# Antibody variants against a proline-centred site on a YCII-related protein

A helical proline sits at the centre of this site on a YCII-related domain-containing protein from Cupriavidus. It offers a nonpolar ring and a backbone carbonyl, with alanines, a histidine and a glutamate nearby. All structures and outcomes here were predicted computationally, and none was tested experimentally.

Target: MPTVIRAYFRTGIAAARLQHRPDHIRHIAAHLPEIVCAGALCDEAQAPRGLFLAVQGDSAQARALIESDPYHRAGLFERVETEPFLQFVPHANPRLLDEELERALQSAAAAAT

Starting antibody Fv: VH: QVQLQESGPGLVKPSETLSLTCTVSGFNSDNYQYHWVRQAPGKGLEWLGVIVGLSITEYNTPFTSRLTISVDTSKNQFSLKLSSVTAADTAVYYCARYGRNLKIHWGQGTLVTVSS VL: EIVLTQSPDFQSVTPKEKVTITCRASQSVMIKLHWYQQKPDQSPKLLIKHASTLASGIPSRFSGSGSGTDFTLTINSLEAEDAATYYCQQMLELPVTFGQGTKLEIK

Predicted starting complex, target first:
């Protein structure tokens, strides 16, 4: 079961972020086997305000990944949050949505009684 | 069902460039790490380097001046070039693909001998 | 660069015994430490990932423990097929590094 990481930058760190960005990209590449998906969280002007990652494994594995990130080592995040993630789409099981719908329909029928 | 196969000359002369290619069934450079690892006869595993995507590379420190790893997506291949070889570069060379959840596929290895 | 040192380099063991192999890192690798088995003339095979998680298809007699700098691979009832060389590998930081290896032979 994957874990979601949301890491939010402190204000006033744009120059430091750019300075560390090459090492950050190499860090992402180095951990690619563990990453389900990853990207930057942006404000409405498309300026980066944080990172979003979904990674394979539990919270300990997710923490090890984000705490070793060059942005984290440089103190650029004000807040890092993790939580378990039940991934539905995309999924390796091509029948997952069908199976989940079958379960949901049975639960809805039971609740109506 | 991913299969990796190393290919290239088994014999290379000192001071020349060792060149190997790994052909990968179902090649996908965007989501996988592609590694080269070697093993000298009777010795341990030595990590040489990795490529992700088309050009994101990292090389082991002793090799940074003479190692190049590259990708050819049209041929489903990634390659190793090691310049200025000596007898110390004689080894079995493995290619490997590291996938999601550390699902790893190895080639069977190819011996390269550096000898005049 | 993170150096991994394994102990012992070599061990001759009796079937059904418990075997312990250690790996010490020169600096913390957190839990980003993996164990491989290599039999003669074969490619390496992943046994344990992230210090303690058993890889797919690996028998439960294999286990791993540790975090930070000190790690242990345990084989809880050695079988003859377990004769091989074992390597630890860290993937916390580039460059990726391997330990020097531990060779197990059957008495």
């Amino acid at each position: 079961m994957p874990t979601v990481i949301r890491a939010y930058f402190r204000t006033g760190i744009a120059a430091a972020r750019l300075q560390h960005r090459p090492d950050h990209i190499r860090h992402i590449a180095a951990h690619l086997p563990e990453i389900v998906c990853a990207g930057a969280l942006c404000d409405e002007a498309q300026a980066p305000r944080g990172l979003f990652l979904a990674v394979q494994g539990d919270s300990a594995q997710a923490r090890a990944l984000i705490e070793s990130d060059p942005y984290h080592r440089a103190g650029l995040f004000e807040r890092v949050e993790t939580e378990p993630f039940l991934q539905f789409v995309p999924h390796a099981n091509p029948r997952l949505l069908d199976e989940e719908l079958e379960r949901a329909l049975q639960s809805a029928a039971a609740a109506a009684t | 069902q991913v299969q990796l196969q190393e290919s290239g000359p088994g014999l290379v002369k000192p001071s020349e460039t060792l060149s190997l290619t790994c052909t990968v069934s179902g090649f996908n450079s965007d989501n996988y790490q592609y590694h080269w690892v070697r093993q000298a006869p009777g010795k341990g595993l030595e990590w040489l380097g990795v490529i992700v995507g088309l050009s994101i590379t990292e090389y082991n420190t002793p090799f940074t001046s003479r190692l190049t790893i590259s990708v050819d997506t049209s041929k489903n291949q990634f390659s190793l070039k090691l310049s200025s070889v000596t007898a110390a570069d004689t080894a079995v060379y493995y290619c490997a693909r590291y996938g999601r959840n550390l699902k790893i596929h190895w080639g069977q290895g190819t011996l390269v001998t550096v000898s005049s | 660069e993170i150096v991994l040192t394994q102990s012992p380099d070599f061990q001759s063991v009796t079937p059904k015994e418990k075997v312990t192999i250690t790996c010490r890192a020169s600096q913390s690798v957190m839990i980003k430490l993996h164990w491989y088995q290599q039999k003669p003339d074969q490619s390496p095979k992943l046994l344990i990932k992230h210090a303690s998680t058993l890889a797919s298809g690996i028998p439960s007699r294999f286990s791993g423990s540790g975090s930070g700098t000190d790690f242990t691979l345990t084989i809880n009832s050695l079988e003859a097929e377990d004769a091989a060389t074992y390597y630890c590998q860290q993937m916390l930081e580039l460059p990726v590094t391997f330990g020097q290896g531990t060779k197990l032979e059957i008495k």

Binder residues carry H: or L: for the heavy or light chain, and unprefixed residues belong to the target. Numbering is sequential along each chain. Each round was compared with the reference, the best design up to that point.

## Round 1: H:N31→M / H:G99→W / L:L94→Y

The predicted verdict on H:N31→M / H:G99→W / L:L94→Y was a loss. Originally, H:N31 grazed L32, H:G99 grazed P33, and L:L94 rested on A30. The variant could not be placed reliably, leaving the cause unclear.

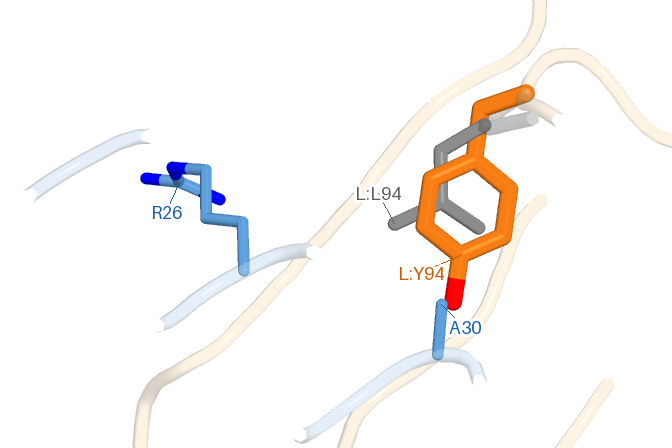
L:L94→Y near R26 and A30, with the old side chain gray, the new one orange and target residues blue. In every panel, a dashed line is a polar contact in that particular model; a bond that most other predictions lack is treated as absent in the text.

## Round 2: H:Q33→S / L:L94→Y

The H:Q33→S / L:L94→Y variant looked like a worse binder in the prediction. In CDR-H1, H:Q33 had lain against P33 and hydrogen-bonded to the backbone of A29 and A30. Serine may have been too short for those bonds, but there was no dependable pose to check.

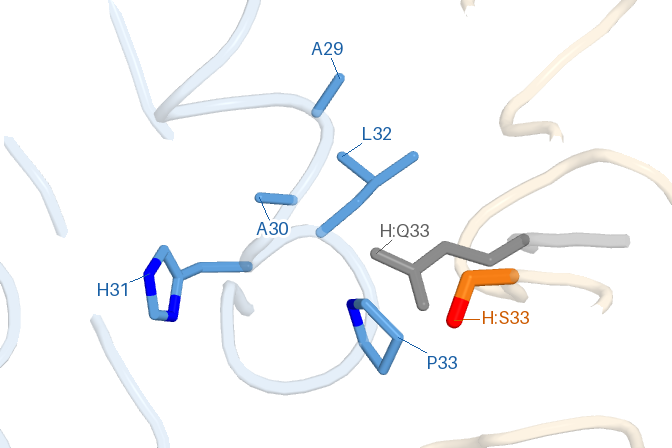
H:Q33→S beside the target stretch from A29 to P33.

## Round 3: H:G99→N / H:N101→D

Introducing H:G99→N / H:N101→D gave looser predicted binding. In CDR-H3, H:N101 had contacted Q56 and shared a backbone hydrogen bond with P33. Replacing glycine or adding charge might have disturbed this loop, though the new pose was too uncertain to tell.

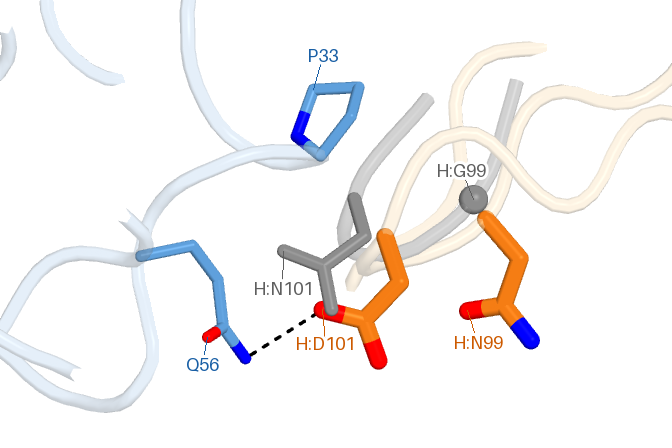
H:N101→D and H:G99→N with P33 and Q56.

## Round 4: H:Y98→W / L:M91→I

The H:Y98→W / L:M91→I variant was predicted to bind far less tightly than the reference. H:Y98 had only brushed P33, as L:M91 had H31. Those marginal contacts did not explain the drop, and no trustworthy pose emerged.

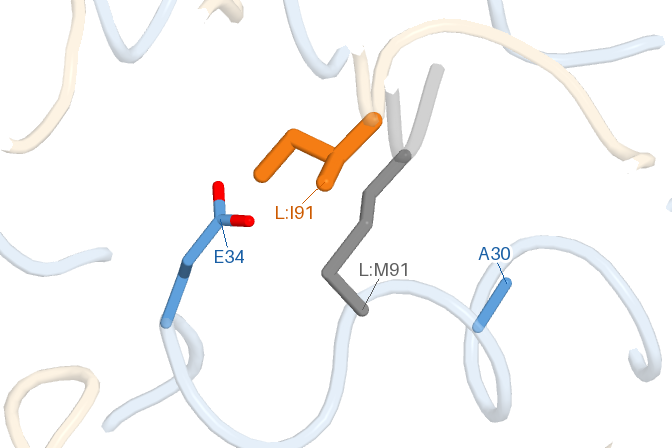
L:M91→I with A30 and E34.

## Round 5: H:L102→Y / L:L94→F

For H:L102→Y / L:L94→F, the computed verdict was a gain. H:Y102 settled against P33, which leucine had hardly reached. In CDR-L3, L:F94 covered A29 as well as A30. Flat aromatic rings plausibly suited the proline and the shallow alanine surface, although neither edit was tested alone. Both were carried forward.

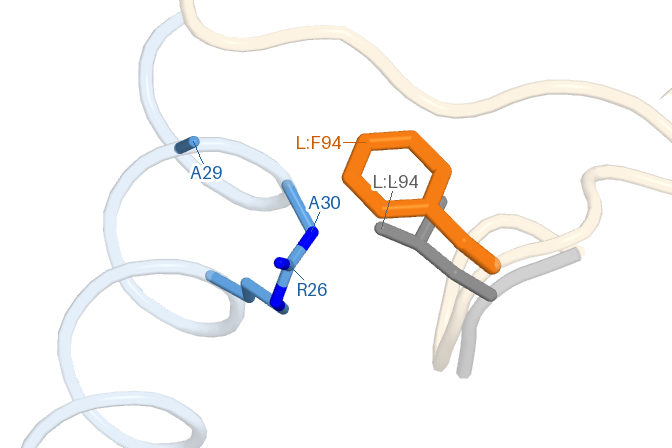
L:L94→F with R26, A29 and A30.

## Round 6: H:G99→W / L:L92→N

As modelled, H:G99→W / L:L92→N looked worse than the reference. Despite its bulk, tryptophan still only skimmed P33. L:L92 had contacted S68 and hydrogen-bonded to H31 through its backbone, whereas asparagine merely grazed H31. Nearby, L:K32 gained packing with E34 but lost it with H31 and A64.

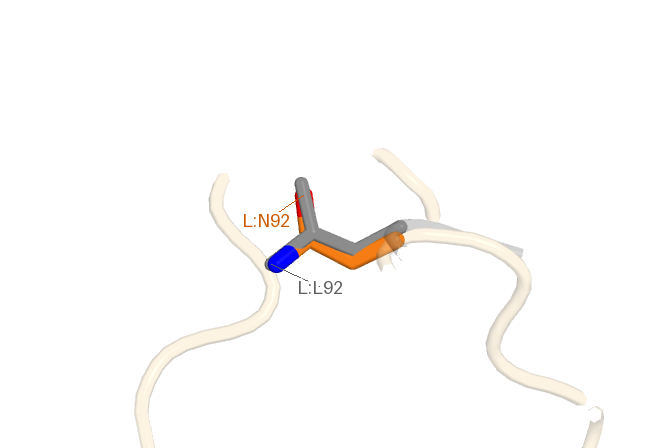
L:L92→N, with the old binder overlaid on the new pose.

## Round 7: H:Q33→R / H:E58→D

With H:Q33→R / H:E58→D introduced, predicted binding became far looser. The edits replaced the glutamine that bonded to A29 and A30 and shortened the CDR-H2 acid that paired with R26. Arginine may have crowded the helix, but no reliable pose supported that inference.

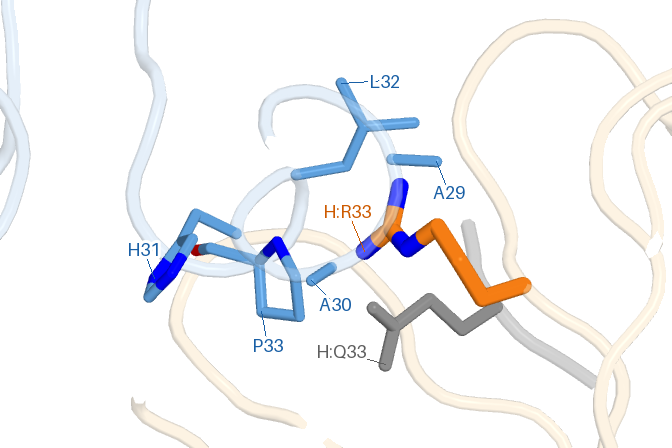
H:Q33→R beside target residues A29 through P33.

## Round 8: H:T57→D / H:G99→L / H:Y102→V

The H:T57→D / H:G99→L / H:Y102→V variant bound less tightly in the prediction. H:D57 gained a backbone hydrogen bond to R26, H:V102 kept P33 contact and bonded to its backbone, and H:L99 stayed peripheral. However, H:N101 lost its packing with Q56, as did L:K32 with H31 and A64. Those losses may have outweighed the new bonds.

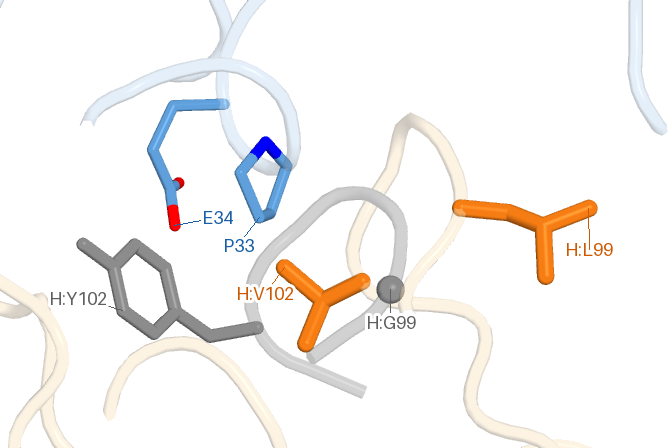
H:Y102→V and H:G99→L with P33 and E34.

## Round 9: H:Q33→T / H:E58→D / L:K32→F

The verdict on H:Q33→T / H:E58→D / L:K32→F was a predicted gain. In CDR-L1, phenylalanine gave up lysine's salt bridge to E34, retained H31 and A64, and reached L65, suggesting that this patch rewarded nonpolar coverage.

H:T33 traded glutamine's hydrogen bonds and P33 contact for packing against L32. H:D58 kept the R26 salt bridge, H:Y102 added E34 contact, and L:L92 lost its packing with S68. All three edits were kept, with their separate contributions unresolved.

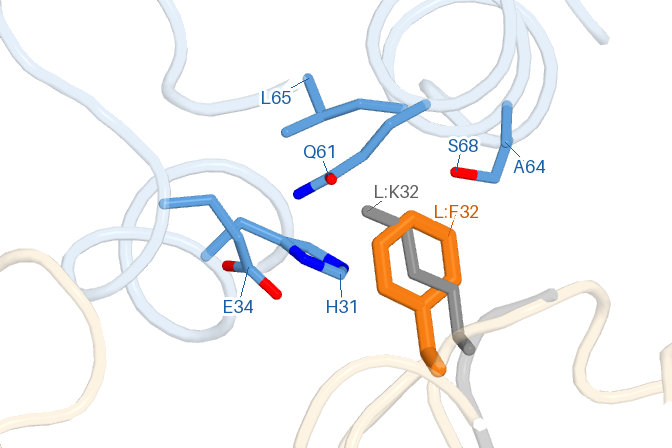
L:K32→F among H31, E34, A64 and L65.

## Round 10: H:R100→S / L:F32→I / L:M91→L

The H:R100→S / L:F32→I / L:M91→L variant looked like a weaker binder when modelled. L:I32 held only A64, L:L91 remained marginal, and H:S100 exchanged arginine's V36 contact for a hydrogen bond to the P33 backbone. The pose shifted, with H:Y98 engaging E34 while H:N101 lost its bond to P33 and H:Y102 its packing there.

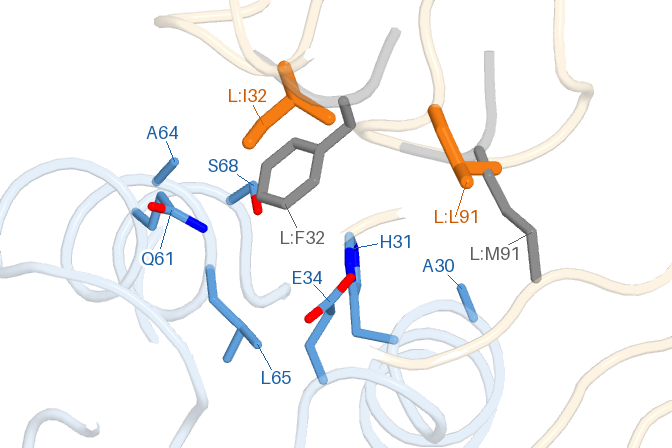
L:F32→I and L:M91→L with A30, H31, A64 and L65.

## Round 11: H:D58→E / L:M30→S

Introducing H:D58→E / L:M30→S gave tighter predicted binding. The restored glutamate kept the salt bridge and also lay against R26, perhaps helped by its extra methylene. Serine gave up methionine's packing against A64 and only skimmed A64 and S68, so that packing appeared dispensable. Both edits entered the reference.

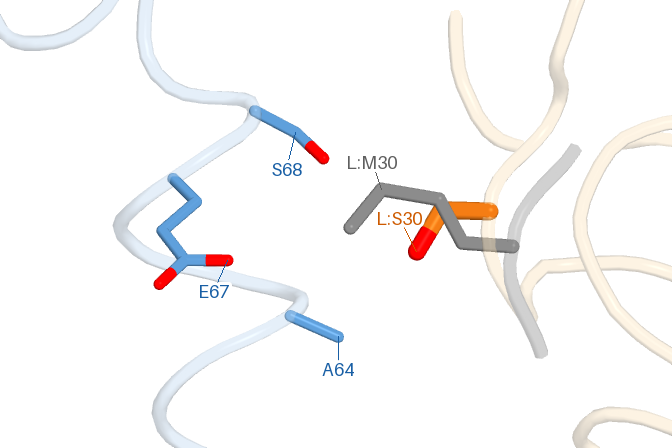
L:M30→S near A64, E67 and S68.

## Round 12: H:Y102→H / L:M91→I / L:L92→N

The H:Y102→H / L:M91→I / L:L92→N variant was computed to bind less tightly. Histidine hardly reached E34, whereas tyrosine had covered both P33 and E34, and the H:N101 backbone bond disappeared. L:I91 stayed marginal. New polar contacts, including L:N92 with S68 and L:E93 with R73, apparently did not compensate.

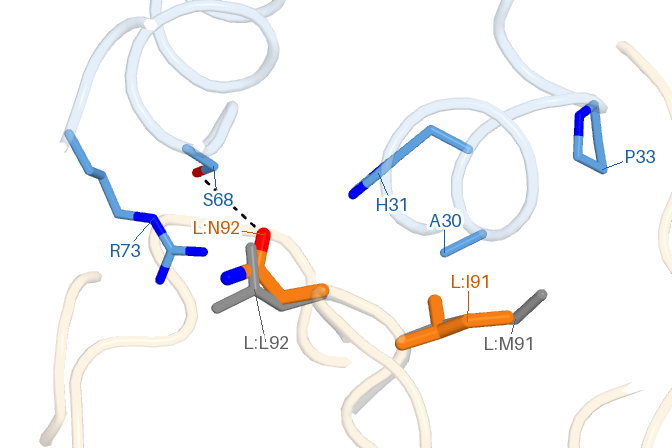
L:L92→N and L:M91→I with A30, H31, S68 and R73.

## Round 13: L:I31→T / L:M91→I

For L:I31→T / L:M91→I, the predicted verdict was a large loss. L:I31 had rested against Q61 and A64, while the smaller, more polar threonine just brushed Q61. The H:N101 bond and H:Y102 packing at P33 also vanished. L:I91 made little contact, but every variant containing it had fared worse, so threonine could not take sole blame.

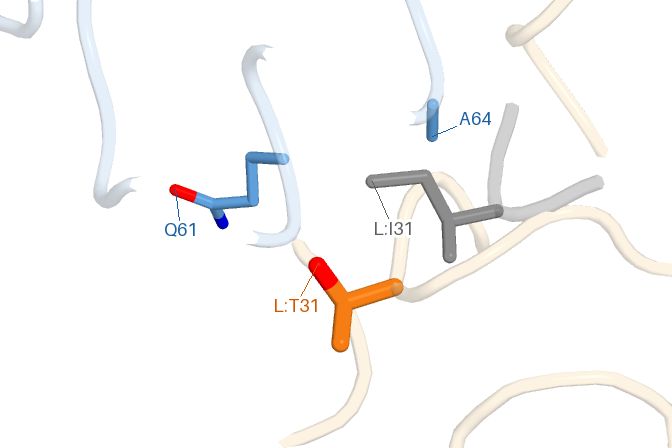
L:I31→T with Q61 and A64.

## Round 14: H:R100→K / L:F32→L

In the prediction, H:R100→K / L:F32→L looked far worse than the reference. Lysine kept Q56 contact but lost arginine's packing and hydrogen bond at V36. Leucine retained only A64 from the ring's contacts with H31, E34, A64 and L65. As in round 10, which also changed both positions, the pose shifted and H:N101 and H:Y102 lost their hold on P33.

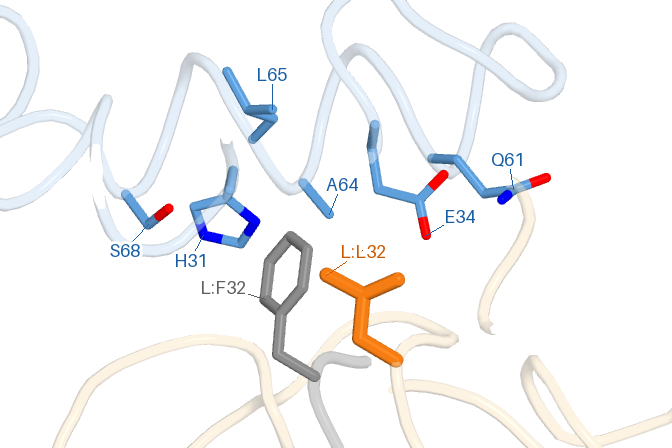
L:F32→L among H31, E34, A64 and L65.

## Round 15: H:Y98→W / L:F32→R

Introducing H:Y98→W / L:F32→R made predicted binding far looser. A flexible cation replaced the well-packed phenylalanine, and a larger ring replaced a tyrosine at the edge of P33. No credible pose resulted, and since H:Y98→W had also accompanied a large loss in round 4, either edit could have been responsible.

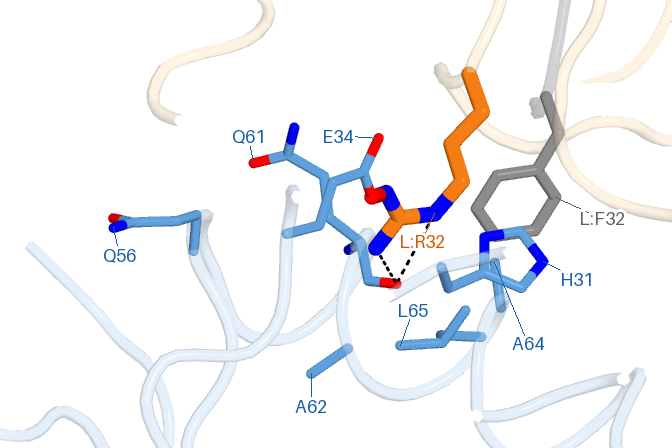
L:F32→R with H31, E34, Q61, A64 and L65.

## Round 16: H:N101→S / L:F94→E

The H:N101→S / L:F94→E variant was predicted to bind far less tightly. H:N101 had supplied the backbone bond to P33, and L:F94 had covered A29 and A30. Alanine methyl groups offer a carboxylate no partner, a plausible problem, although the variant's placement was unresolved.

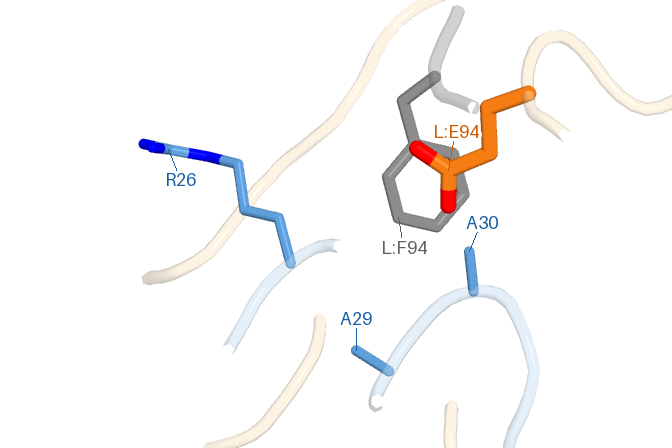
L:F94→E with R26, A29 and A30.

## Round 17: H:E58→Q / L:H50→I

The computed verdict on H:E58→Q / L:H50→I was neutral. Glutamine stayed against R26 without the salt bridge. In CDR-L2, isoleucine exchanged histidine's hydrogen bond and packing at E34 for Q61 contact. Contacts with P33 passed from H:N101 and H:Y102 to H:T33, H:Y98 and H:R100, possibly balancing the losses. The reference was retained.

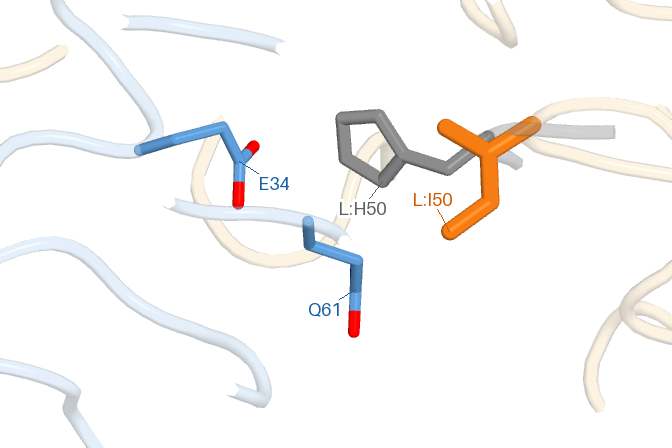
L:H50→I with E34 and Q61.

## The best design and what the target favored

The best design came from round 11 and ranked far above the start in predicted binding. It differed from the start by H:Q33→T / H:L102→Y / L:M30→S / L:K32→F / L:L94→F, and its interface was modelled with confidence.

Final sequences: VH: QVQLQESGPGLVKPSETLSLTCTVSGFNSDNYTYHWVRQAPGKGLEWLGVIVGLSITEYNTPFTSRLTISVDTSKNQFSLKLSSVTAADTAVYYCARYGRNYKIHWGQGTLVTVSS VL: EIVLTQSPDFQSVTPKEKVTITCRASQSVSIFLHWYQQKPDQSPKLLIKHASTLASGIPSRFSGSGSGTDFTLTINSLEAEDAATYYCQQMLEFPVTFGQGTKLEIK

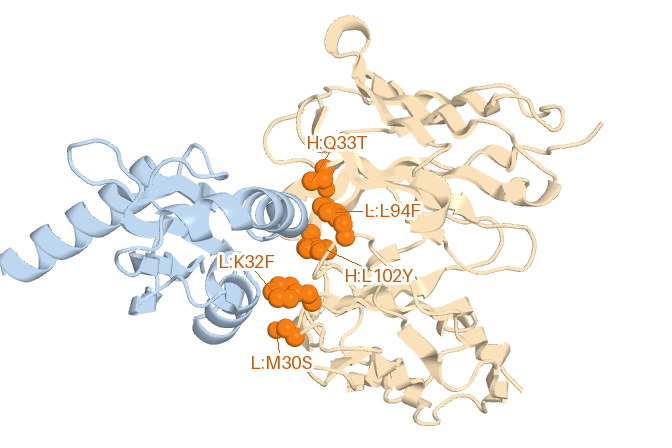
The whole final complex, with the target pale blue, the binder pale orange and side chains that differ from the start as orange spheres.

The predictions favored aromatic coverage, with H:Y102 over P33 and E34, L:F94 over A29 and A30, and L:F32 across H31, E34, A64 and L65. Branched side chains supported these rings: H:T33 against L32, H:V52 against A29, and L:I31 against Q61 and A64. A small serine sufficed at L:30.

The favored polar contacts joined H:R100 to the V36 backbone, the H:N101 backbone to P33, and the L:L92 backbone to H31. H:E58 paired with R26 and L:H50 with E34, though replacing both together was tolerated.

Because edits came in groups, the warnings are tentative. The predictions disfavored variants that replaced L:F32 with an aliphatic residue or arginine, put an acid at L:94, shrank H:Y102 or L:I31, or changed H:R100 or H:N101. Every variant altering H:Y98, H:G99 or L:M91 also ranked lower, so sparse contact with the target was no assurance that a position was free to change.